The target was 1-(5-phosphoribosyl)-5-[(5-phosphoribosylamino)methylideneamino] imidazole-4-carboxamide isomerase from an unclassified member of the Elusimicrobiota: MIFIPAIDIRAGKCVMLTQGKIEKETIYSNDPVFMAKLWQAKGAKRLHVVDLDGAFRGTPQHSDCVAQIRAAYNGVIQLGGGIRDLKVVEQLIEKGIDKLILGTLMVYDPELTRKILKKHGKNIIGAIDIVKGKIAIGGWKEVTDRDAVEFVKELKGEGVQEIIVTDVTRDGTLEGPNLEDIKQIIKESGLVVYTSGGIGSMEDIKKIKALENEGLAGAIIGKALYNDAIKYEDLVALNK

The starting design was a 73-residue minibinder: MKLYTEEEIRDEFDYFIQESGLGSNIDEANQFKAEFIANLRGLPSDGGKWTEDQIADAMFETMDVFMARKRAQ

The site combined hydrophobic patches, around target Leu52, Ala55 and Phe56 and around Trp140 and Val168, with glycine-rich loops and basic residues such as Arg10, Arg84, Lys141 and Lys223. All three binder helices touched it. The structures and binding outcomes described here were all computed, and none was measured. Each variant was made from, and compared with, the best design at that point, called the parent sequence.

F16M, in helix 1, was expected to reduce affinity. Binder Phe16 had rested against target Ala55 and Phe56, whereas the methionine variant could not be placed reliably. A flexible thioether was probably a poor substitute for a rigid ring on this patch.

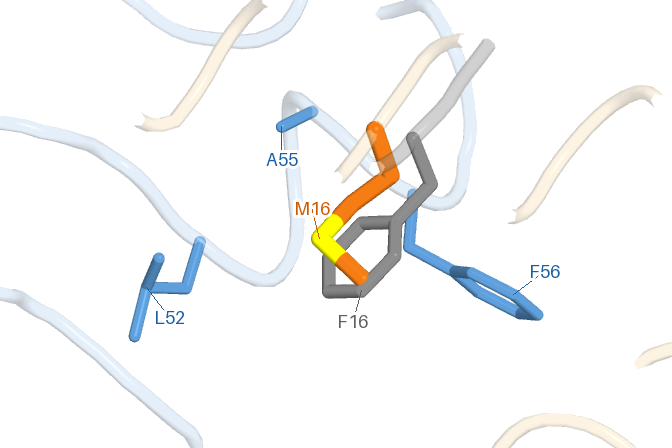
F16M beside target Leu52, Ala55 and Phe56, with the old side chain gray, the new one orange and target residues blue. Throughout, dashed lines are the polar contacts of just the one model drawn; the discussion ignores those that don't recur across predictions.

F16Y was expected to reduce affinity greatly, and again no dependable binding mode emerged. Tyrosine kept the ring, so the likely problem was its hydroxyl, which would need both room and a hydrogen-bond partner in nonpolar surroundings.

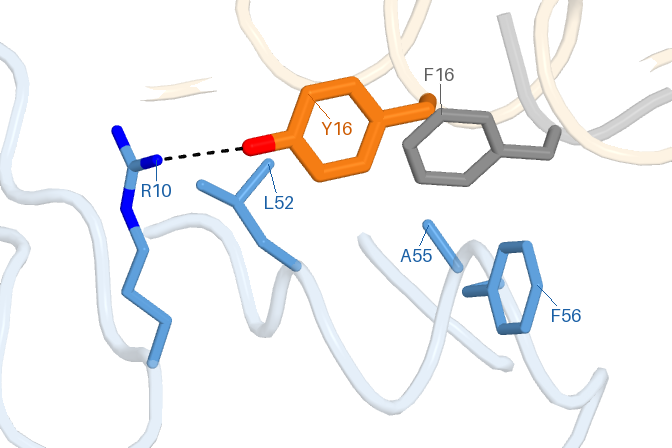
F16Y with target Arg10, Leu52, Ala55 and Phe56.

I26K with K33Y, both in helix 2, was expected to leave affinity about the same, and the pair was not kept. Binder Ile26 had touched target Trp140 and Val168 and shared a backbone hydrogen bond with the latter; lysine retained only Trp140. Binder Tyr33 removed a positive charge near target Lys141 but found no lasting partner. The binder also shifted, moving its Asp14 from target Gly139 to Tyr108, so gains and losses may have cancelled.

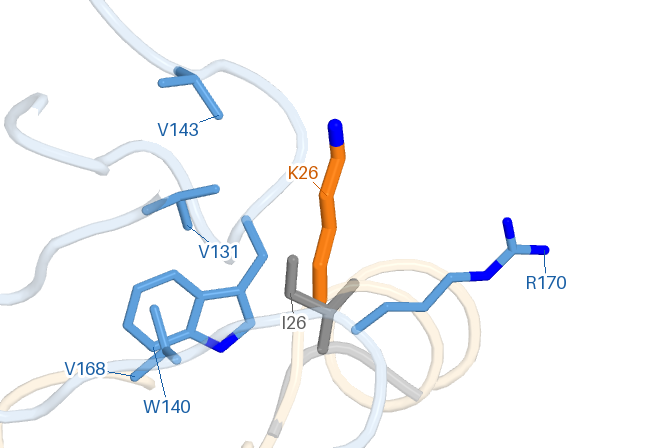
I26K among target Val131, Trp140, Val143, Val168 and Arg170.

The S20I variant was expected to be a weaker binder. Ser20, in binder helix 1, had only grazed target Val50, Leu52 and Ala55, and with isoleucine the placement became uncertain. Despite those hydrophobic neighbours, there may have been too little space for a branched side chain.

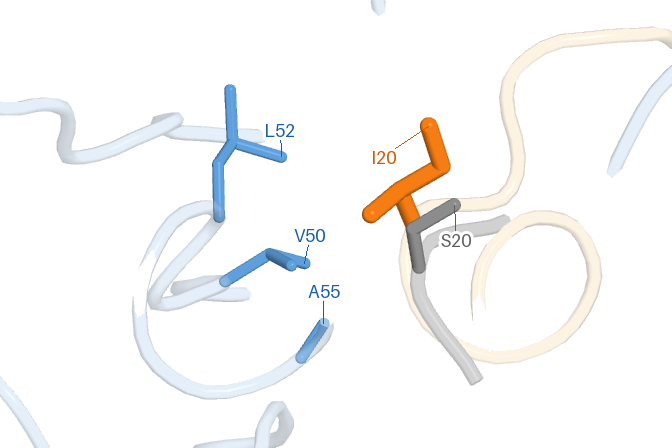
S20I near target Val50, Leu52 and Ala55.

Combining E19H and R71I was expected to reduce affinity sharply. Glu19, in binder helix 1, had lain against target Ala55 and Gly81, hydrogen-bonded to the Gly82 backbone and formed a salt bridge with Arg84. Arg71, in binder helix 3, had hydrogen-bonded to target Asn30. No trustworthy complex was obtained. Losing the glutamate's network seemed the likelier cause, although the replacements were not separated.

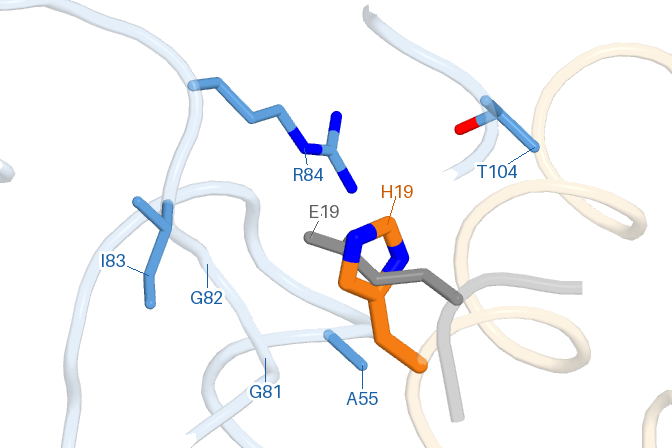
E19H, with the variant laid onto the earlier design's pose, beside target Ala55, Gly81, Gly82, Ile83, Arg84 and Thr104.

K33Q was expected to make little difference to affinity, and the parent sequence stood. Glutamine turned a like-charge approach to target Lys141 into a hydrogen bond, and binder Ile26 gained contact with target Arg170. The chemistry looked favorable, but perhaps solvent had already screened the repulsion.

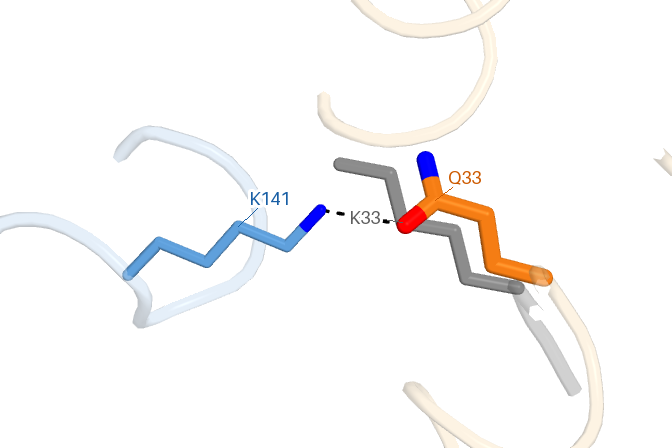
K33Q and target Lys141.

The variant with E12K and R71D was expected to be a much stronger binder and became the parent sequence. In helix 1, position 12 gave up a salt bridge with target Arg84, and the new lysine lay against target Phe56 and hydrogen-bonded to its backbone. Position 71 exchanged its hydrogen bond to target Asn30 for a salt bridge with Lys223. Elsewhere, binder Asp14 traded target Gly139 and Lys141 for Tyr108, binder Tyr15 reached target Leu105, and binder Gln18 lost its hydrogen bond to target Asp129. Either charge reversal, or both, could have produced the gain.

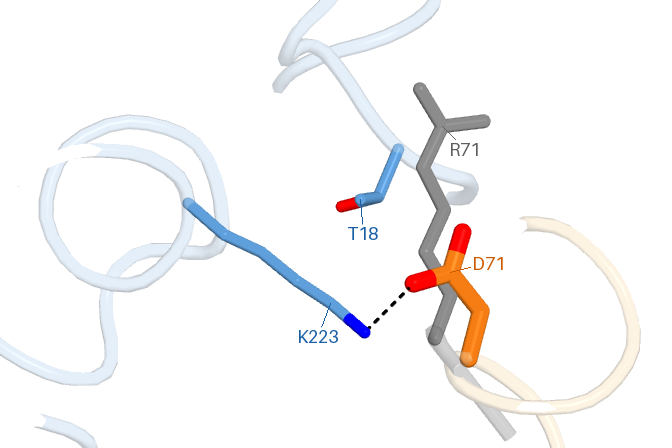
R71D, with the old binder laid onto the new pose, near target Thr18 and Lys223.

M63D together with D71T was expected to give a much weaker binder. Met63, in binder helix 3, had packed against target Arg10 and Leu52; aspartate formed a salt bridge with the arginine but left the leucine. Binder Thr71 lost the pairing with target Lys223, and binder Lys12 and Glu52 no longer packed against target Phe56. Putting a charge beside the hydrophobic patch may have cost more than the new salt bridge returned, though neither replacement was tested alone.

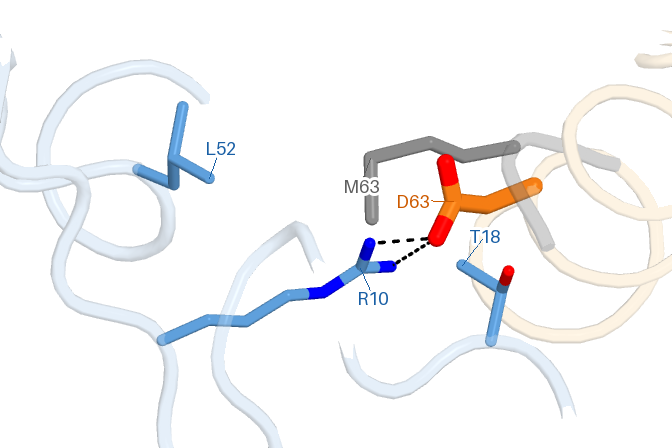
M63D with target Arg10, Thr18 and Leu52.

With D71N, affinity was expected to stay about level, so aspartate was retained. The asparagine lost the salt bridge to target Lys223 and merely brushed Gln19, while binder Gln18 gained a hydrogen bond to the target Ala127 backbone. This suggested that the bridge was dispensable, and that the earlier gain owed more to binder Lys12 or to removing Arg71.

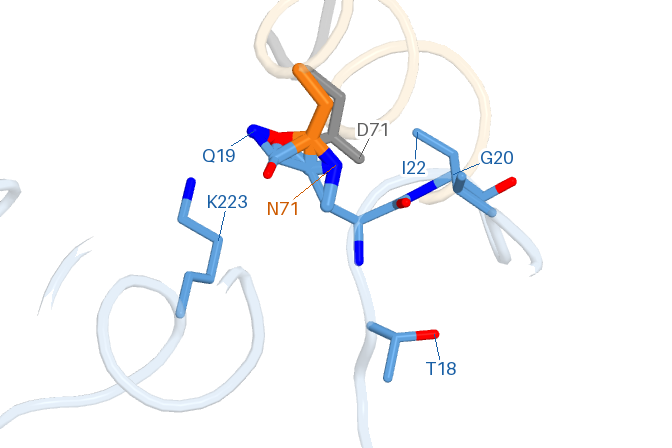
D71N among target Thr18, Gln19, Gly20, Ile22 and Lys223.

K70E, in helix 3, was expected to reduce affinity. An acid near target Lys223 might seem attractive, but lysine and glutamate alike made only marginal contact with it. Binder Gln18 again gained the bond to target Ala127, and the contacts did not explain the decline.

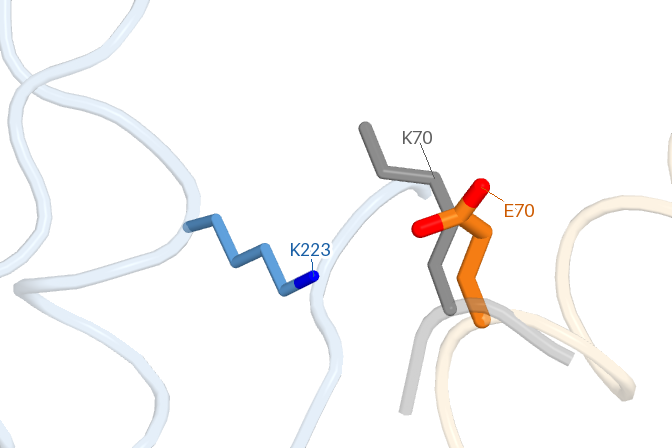
K70E and target Lys223.

A far weaker binder was expected from E19R. Where glutamate had engaged the target Gly82 backbone and Arg84, arginine yielded no reliable arrangement of the complex. It was longer and presumably repelled by that target arginine. Together with the histidine variant, this pointed to a need for a carboxylate here.

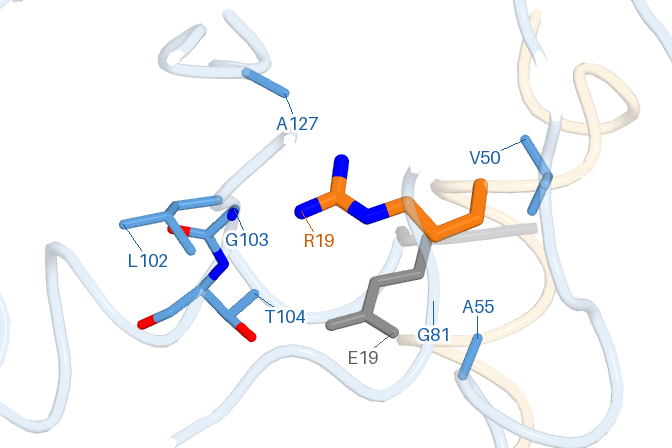
E19R with target Val50, Ala55, Gly81, Leu102, Gly103, Thr104 and Ala127.

D11L and F13Q, paired in helix 1, were expected to leave affinity essentially unchanged and were not carried forward. Leucine leaned on target Tyr108 as aspartate had, and glutamine lost only a glancing contact with target Gly139. Small exchanges occurred elsewhere, including binder Met67 meeting target Lys223 and binder Phe60 leaving target Asp53. Both replaced positions appeared tolerant, unless their effects offset each other.

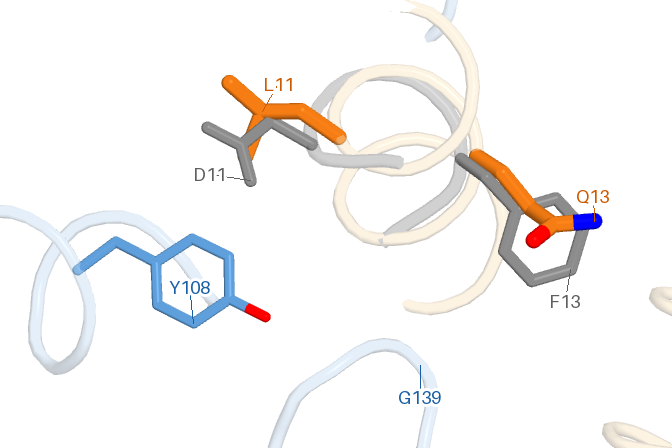
D11L and F13Q near target Tyr108 and Gly139.

S24L, in the loop between helices 1 and 2, was expected to enhance affinity and entered the parent sequence. Serine had skimmed target Asp167 and Val168, and leucine lightly touched Trp140 and Val168. Binder Phe16 also reached target Leu52, while binder Lys12 and Gln18 bonded to the backbones of target Arg57 and Ala127, respectively. Binder Asp14 left target Tyr108, and binder Glu52 left target Phe56. Since the leucine's own contacts were slight, the benefit may have come partly from this wider settling.

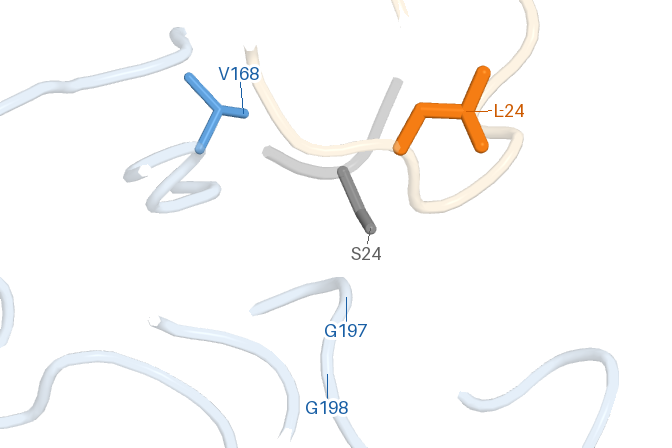
S24L beside target Val168, Gly197 and Gly198.

I55A, in helix 3, was expected to enhance affinity and was likewise kept. Alanine still met target Phe56, as isoleucine had, while binder Phe60 lost contact with that ring. The smaller side chain may have relieved crowding, but the contacts alone did not account for the gain.

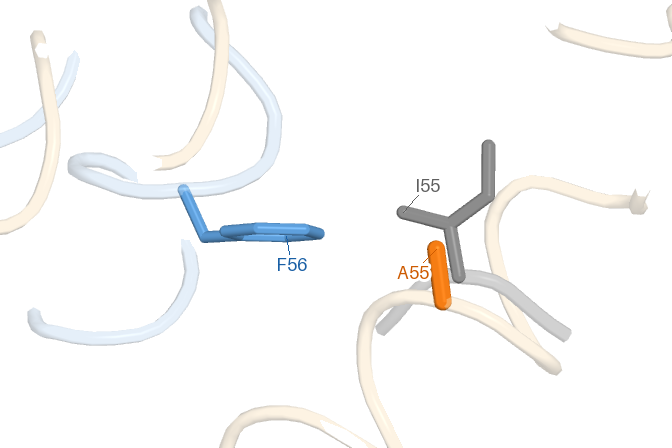
I55A and target Phe56.

D27T, in helix 2, was expected to have little effect on affinity and was not adopted. Threonine gave up the salt bridge to target Arg170 without finding another steady partner, and binder Asp14 lost its bridge to target Lys141, which had re-formed in the parent sequence. These ion pairs apparently contributed little.

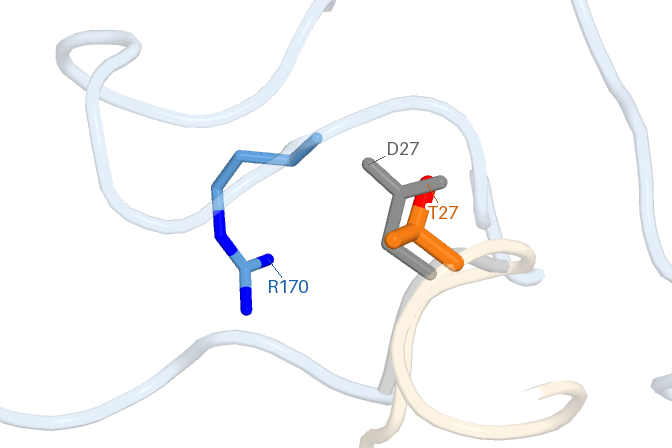
D27T and target Arg170.

The best design overall carried E12K, S24L, I55A and R71D, and was expected to be a much stronger binder than the start: MKLYTEEEIRDKFDYFIQESGLGLNIDEANQFKAEFIANLRGLPSDGGKWTEDQAADAMFETMDVFMARKDAQ

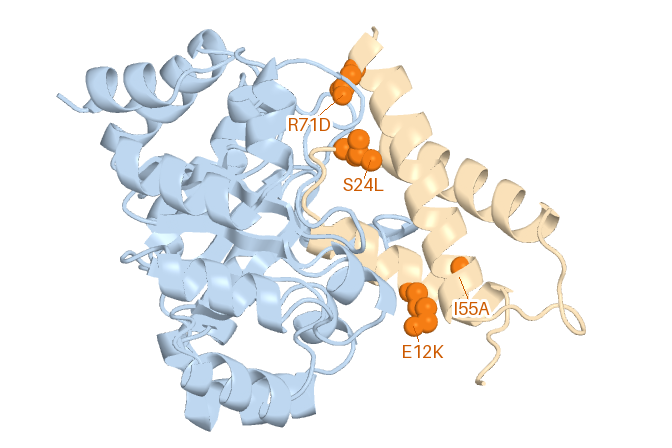
The whole final complex, with the target pale blue, the binder pale orange and side chains that differ from the start as orange spheres.

In this confidently modelled complex, helix 1 carried much of the interface. The predictions favored phenylalanine at binder position 16, against target Leu52, Ala55 and Phe56, and glutamate at 19, engaging target Gly82 and Arg84. Binder Tyr15 and Gln18 around target Thr104, and binder Asp64 at target Arg10 and Lys13, also made contacts but were never varied. Around this core, the predictions preferred leucine at 24, near where binder Ile26 met target Trp140 and Val168, and a small alanine at 55, facing target Phe56. They also favored lysine at 12 combined with aspartate or asparagine at 71.

They argued against methionine or tyrosine at binder position 16, losing the acid at 19, a bulky isoleucine at 20, glutamate at 70 and, less certainly, an acid in place of methionine at 63. Removing the charge at 27, 33 or 71 changed little. Overall, the predictions favored well-fitted nonpolar side chains and a precisely placed carboxylate over simply adding salt bridges.